User: An exposed tryptophan marks this site on a thioredoxin family protein from Alphaproteobacteria.

The target: MHFRTALGASLLLLAACSSEASERAVPQETIDAAAAGVVTYPLALDPACRDGRAKAYDQCSNQIDIYSAALEQARAENKALLVIIGAEWCTWCHAFDATLKGATANYDYINRHKRGDVSQAALDLATYVAANFVVVHVEDDFAPGADEVIAAAGAQDYFQEKYPTIFAVGPDGKFAAKLNHPYVKILKQGLSSYHGYDRKLVFEELKRLHTAALGG

My starting 66-residue minibinder: MSANLSYEELVEAALRRFKRRAYSGDYDEEEMREAVKNRFRKFLRRRRARGLSADVDALEELFDFY

How do they meet?

Expert: That tryptophan, target W89, lies against binder F18, Y27, R39 and Y66, while the binder's second helix pairs its charges with target arginines and acidic residues. All structures and binding outcomes here are computed, with no experimental test behind them.

User: Would R21H tighten or loosen the grip on the target?

Expert: Tighten it, the prediction says, making this the current lead. In helix 1, binder R21 only grazes target T91, whereas H21 hydrogen-bonds to it through the backbone. Binder Y23 gains a backbone bond to T91 too, and F65 meets target E161. Histidine may help the nearby backbone settle.

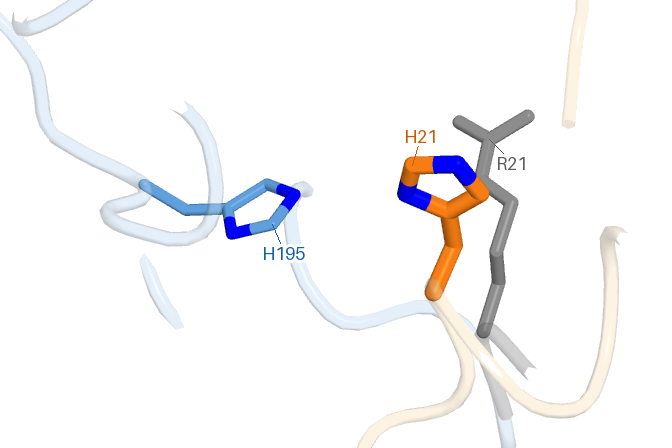
R21H near target H195, with the old side chain gray, the new one orange and target residues blue. Dashes in these pictures mark polar contacts in a single prediction; some don't hold up in repeat predictions, and the text doesn't count them.

User: Briefly: Y66F and binding?

Expert: No real effect is predicted, so Y66 stays. This terminal residue loses steady contact with target W89, and binder Y23 and Y27 lose contacts with target W89 and F142, respectively. Those losses don't explain the level result.

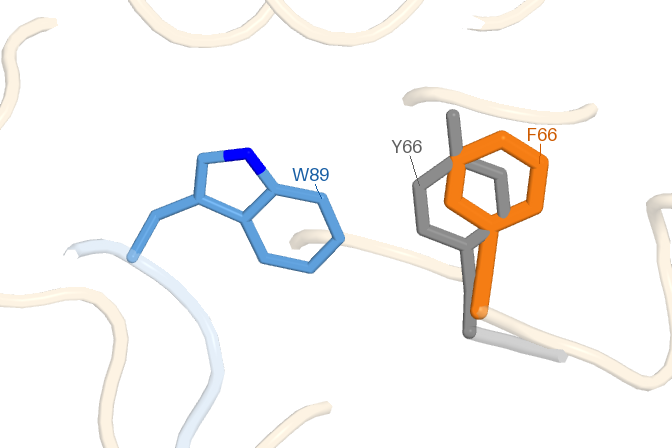
Y66F beside target W89.

User: Could E31F+N38Q boost affinity?

Expert: No, predicted binding falls sharply. In helix 2, binder E31 trades salt bridges with target R50 and R53 for packing against R50 and F142. Binder Q38 rests on F142, giving up the asparagine's hydrogen bonds to target D141. Either loss could matter.

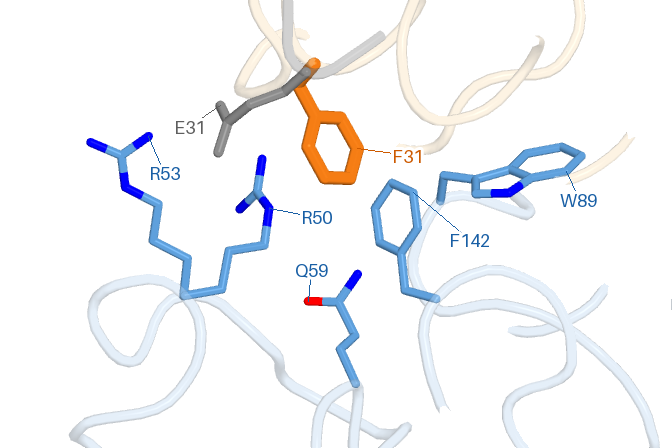
E31F among target R50, R53, Q59, W89 and F142.

User: Would ordering E31Q give me a better binder than I have now?

Expert: No, a far worse one is predicted. Glutamine hydrogen-bonds to target R53 but forms neither salt bridge, and binder N38 loses a bond to target D141. Since size hardly changes, the negative charge is probably what counts.

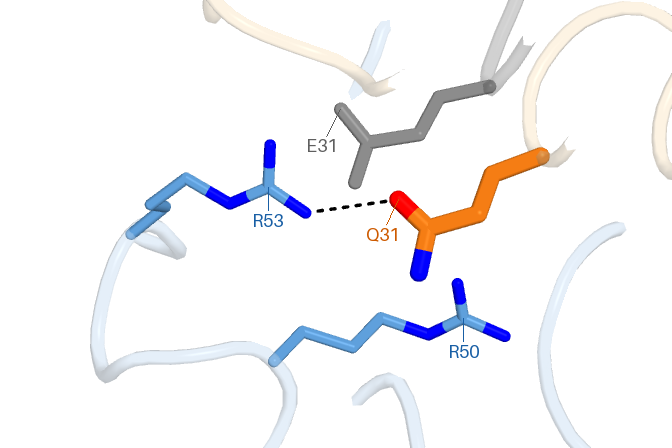
E31Q with target R50 and R53.

User: Is the effect of N38A+R39V on affinity positive, negative, or null?

Expert: Strongly negative, as modelled. In helix 2, A38 cannot keep the hydrogen bonds to target D141. V39 touches D141 but gives up arginine's contacts with target W89, Y163 and the E161 backbone. Binder E34 and K42 also lose contacts. Both replacements may be too short, though this step cannot separate them.

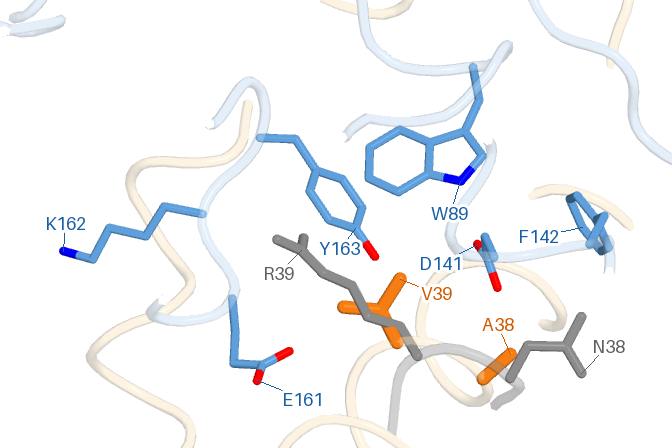
N38A+R39V with target W89, D141, F142, E161, K162 and Y163.

User: Would D28T+E34Q tighten or loosen the grip?

Expert: Tighten it, by prediction, so both join R21H in the current lead. Binder loop position 28 has no lasting target contact either way. Position 34, in helix 2, stays against target F142 but loses its salt bridge to target R50. The contacts don't explain the gain, and neither mutation can take sole credit.

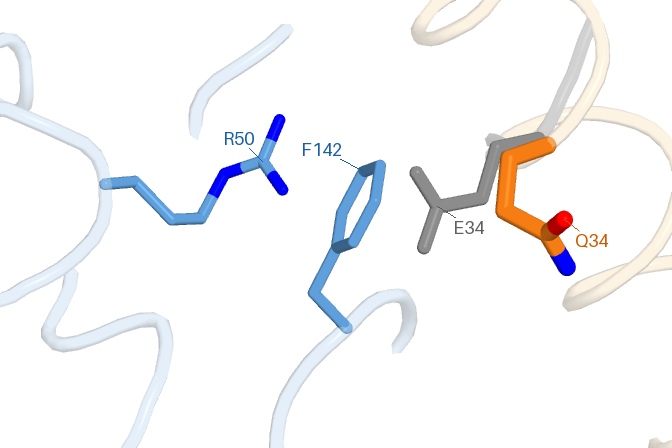
E34Q beside target R50 and F142.

User: Briefly: F43Y+D64I and binding?

Expert: The pair impairs predicted binding. Either ring at binder position 43, in helix 2, leans on target E161, and position 64, in helix 3, makes no stable contact before or after. The cause is unclear.

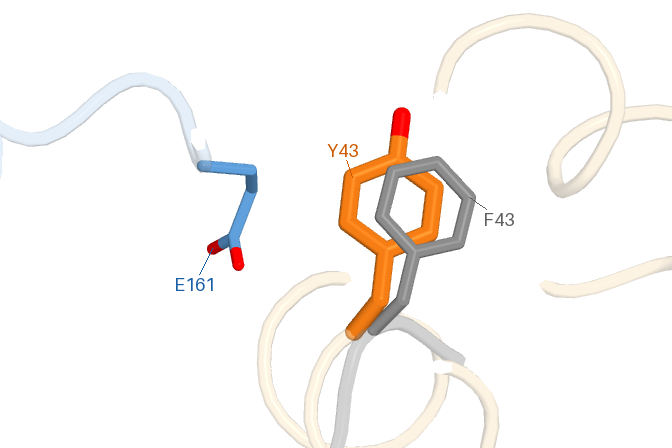
F43Y beside target E161.

User: Could F18L+F43Y boost affinity?

Expert: No, a large drop is expected. L18, in helix 1, still touches target W89, and Y43 still touches target E161. Binder Y27 gains target E88, while Q34 leaves target F142. Leucine may cover the tryptophan less well than a ring does, but F43Y could contribute.

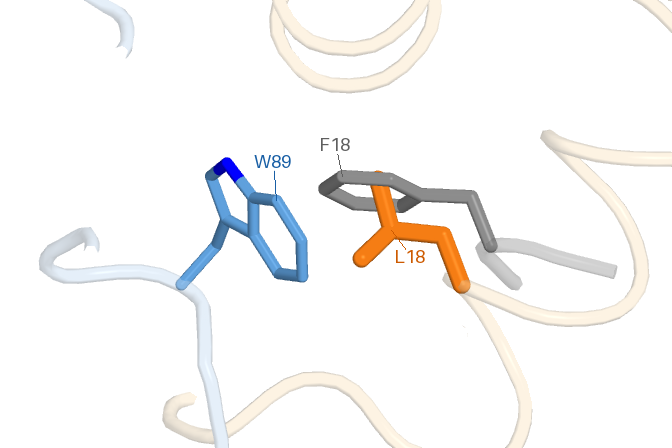
F18L beside target W89.

User: Would ordering A22L+Q34E give me a better binder?

Expert: No, a worse one, as computed. Loop residue L22 stays on target W89 and adds a backbone bond to T91, and E34 regains its salt bridge to target R50. However, binder R39 comes off W89. Crowding by leucine or the restored charge could be responsible.

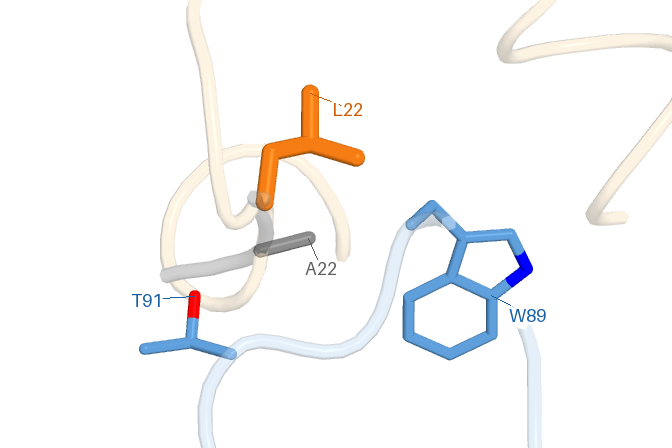
A22L with target W89 and T91.

User: Is the effect of F65L positive, negative, or null?

Expert: Negative for predicted affinity. Like the ring it replaces in helix 3, leucine lies against target E161 and K162, though binder Q34 loses target F142. A broad ring may cover those long side chains better.

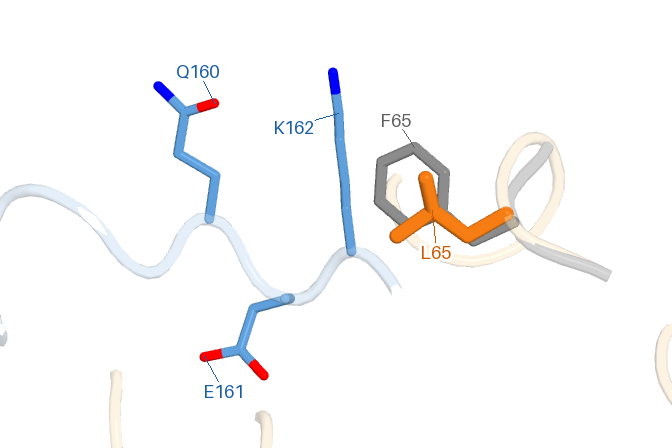
F65L with target Q160, E161 and K162.

User: Would M1G+F43Y tighten or loosen the grip?

Expert: Loosen it, in the model. The binder's first residue has no steady partner either way, and Y43 stays on target E161. Binder Y23 gains target K55, but Q34 and F65 lose target F142 and E161, respectively. Every step containing F43Y fares worse, which casts suspicion on the added hydroxyl without isolating it.

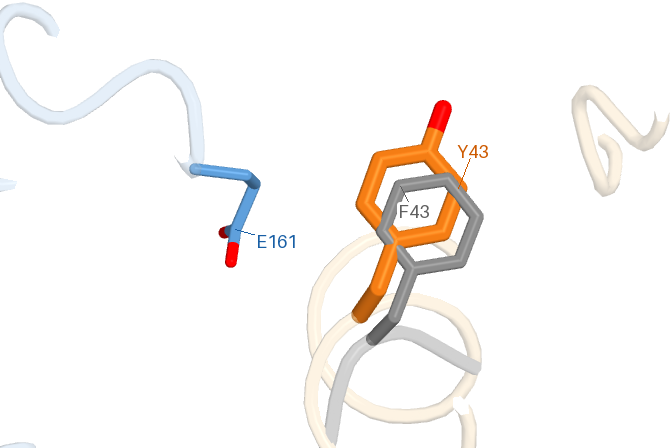
F43Y with target E161.

User: Briefly: R20E+A22P and binding?

Expert: Predicted binding suffers badly. Position 20, in helix 1, holds no contact in either form. Residue 22 shifts from target W89 to I110. Binder H21 gains contacts with target T91, but Y23 loses its backbone bond to W89, and binder Q34 and N38 lose contacts too. Proline may distort the loop, though the charge reversal could also matter.

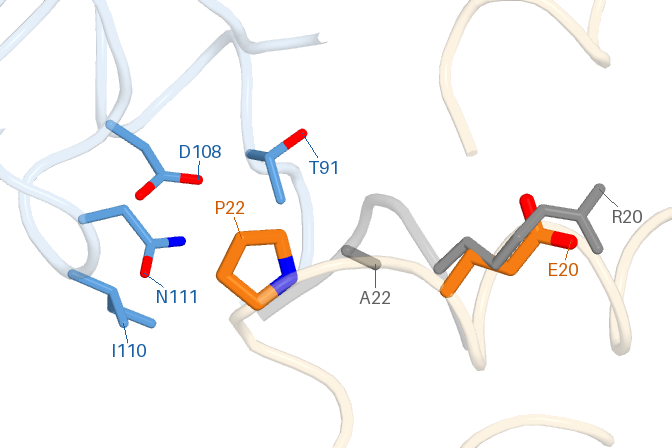
R20E+A22P near target T91, D108, I110 and N111, with the old binder laid onto the new pose.

User: Could R46D boost affinity?

Expert: No, it is expected to reduce binding greatly. Binder R46, in helix 2, forms salt bridges with target D140, D147 and E161. With aspartate there, no reliable bound arrangement emerges, plausibly because the acidic cluster repels it.

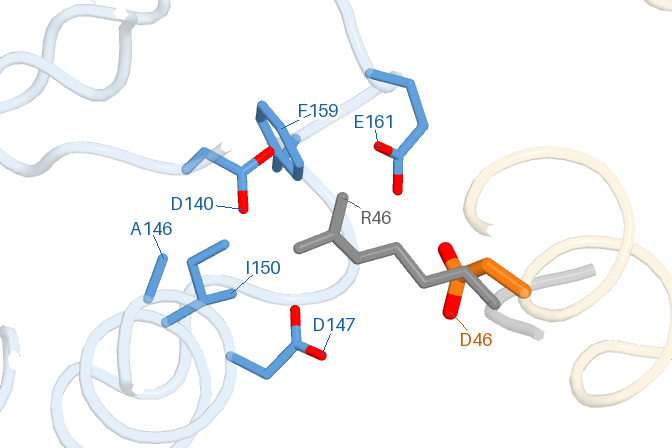
R46D with target D140, A146, D147, I150, F159 and E161.

User: Would ordering D64I alone give me a better binder?

Expert: No, the prediction is a worse one. Neither side chain at this helix 3 position steadily touches the target, so contacts offer no explanation. This mutation might account for the earlier F43Y+D64I result.

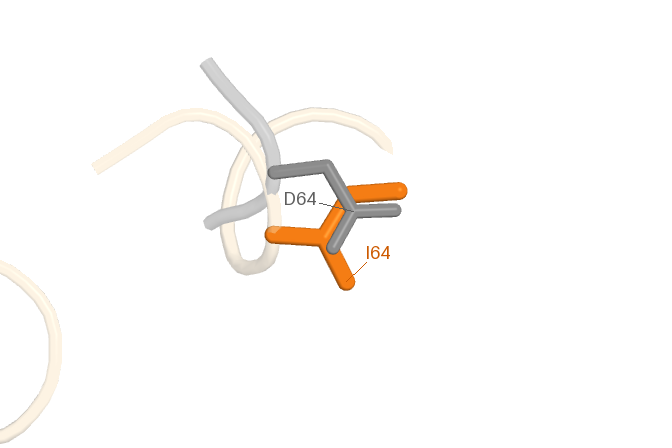
D64I, with no target residue close enough to draw.

User: Is the effect of Y27V positive, negative, or null?

Expert: Strongly negative for computed affinity. Binder loop residue Y27 hydrogen-bonds to target Q59 and nestles against W89 and F142, whereas valine merely brushes target R53. Binder E31 gains packing on target R50, but binder Y23 and F65 lose some of theirs. Valine seems to lack the reach and hydroxyl this spot suits.

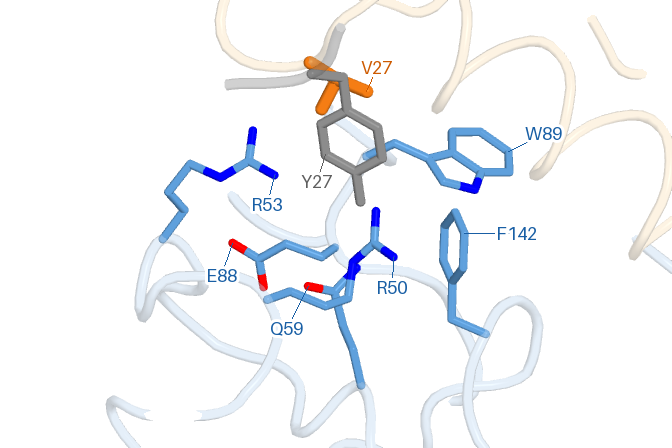
Y27V among target R50, R53, Q59, E88, W89 and F142.

User: Which design comes out best?

Expert: The one carrying R21H+D28T+E34Q, predicted to bind far better than the start, with a confidently modelled interface.

Its sequence: MSANLSYEELVEAALRRFKRHAYSGDYTEEEMRQAVKNRFRKFLRRRRARGLSADVDALEELFDFY

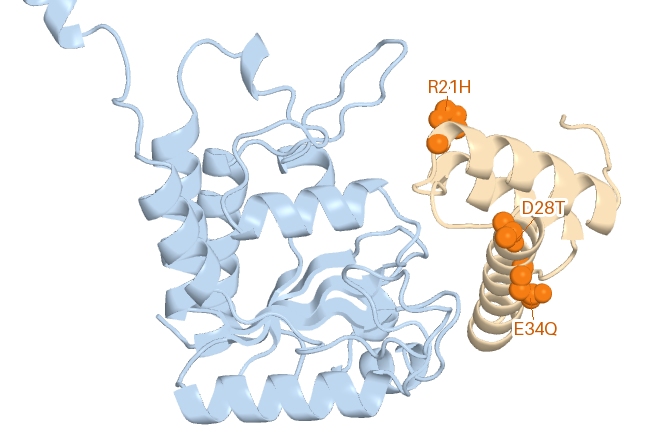
The final complex, with the target pale blue, the binder pale orange and the mutated side chains as orange spheres.

User: What does this target want from a binder?

Expert: The predictions favor surrounding target W89 with binder F18, Y23, Y27 and the long R39, alongside a small A22. They favor matched charges on helix 2: acidic E31 facing target R50 and R53, and basic K42, R45 and R46 facing the target's D140, D147 and E161 cluster. Binder N38 supplies a hydrogen bond to target D141, and F65 lays a ring over target E161 and K162. At the binder's edges, they favor H21 and the T28 and Q34 pair.

They argue against neutralizing binder E31, reversing the charge of R46, shrinking Y27 or F65, or putting isoleucine at 64, and less firmly against leucine or proline at 22 and tyrosine at 43. An extra salt bridge alone is no guarantee of better predicted binding.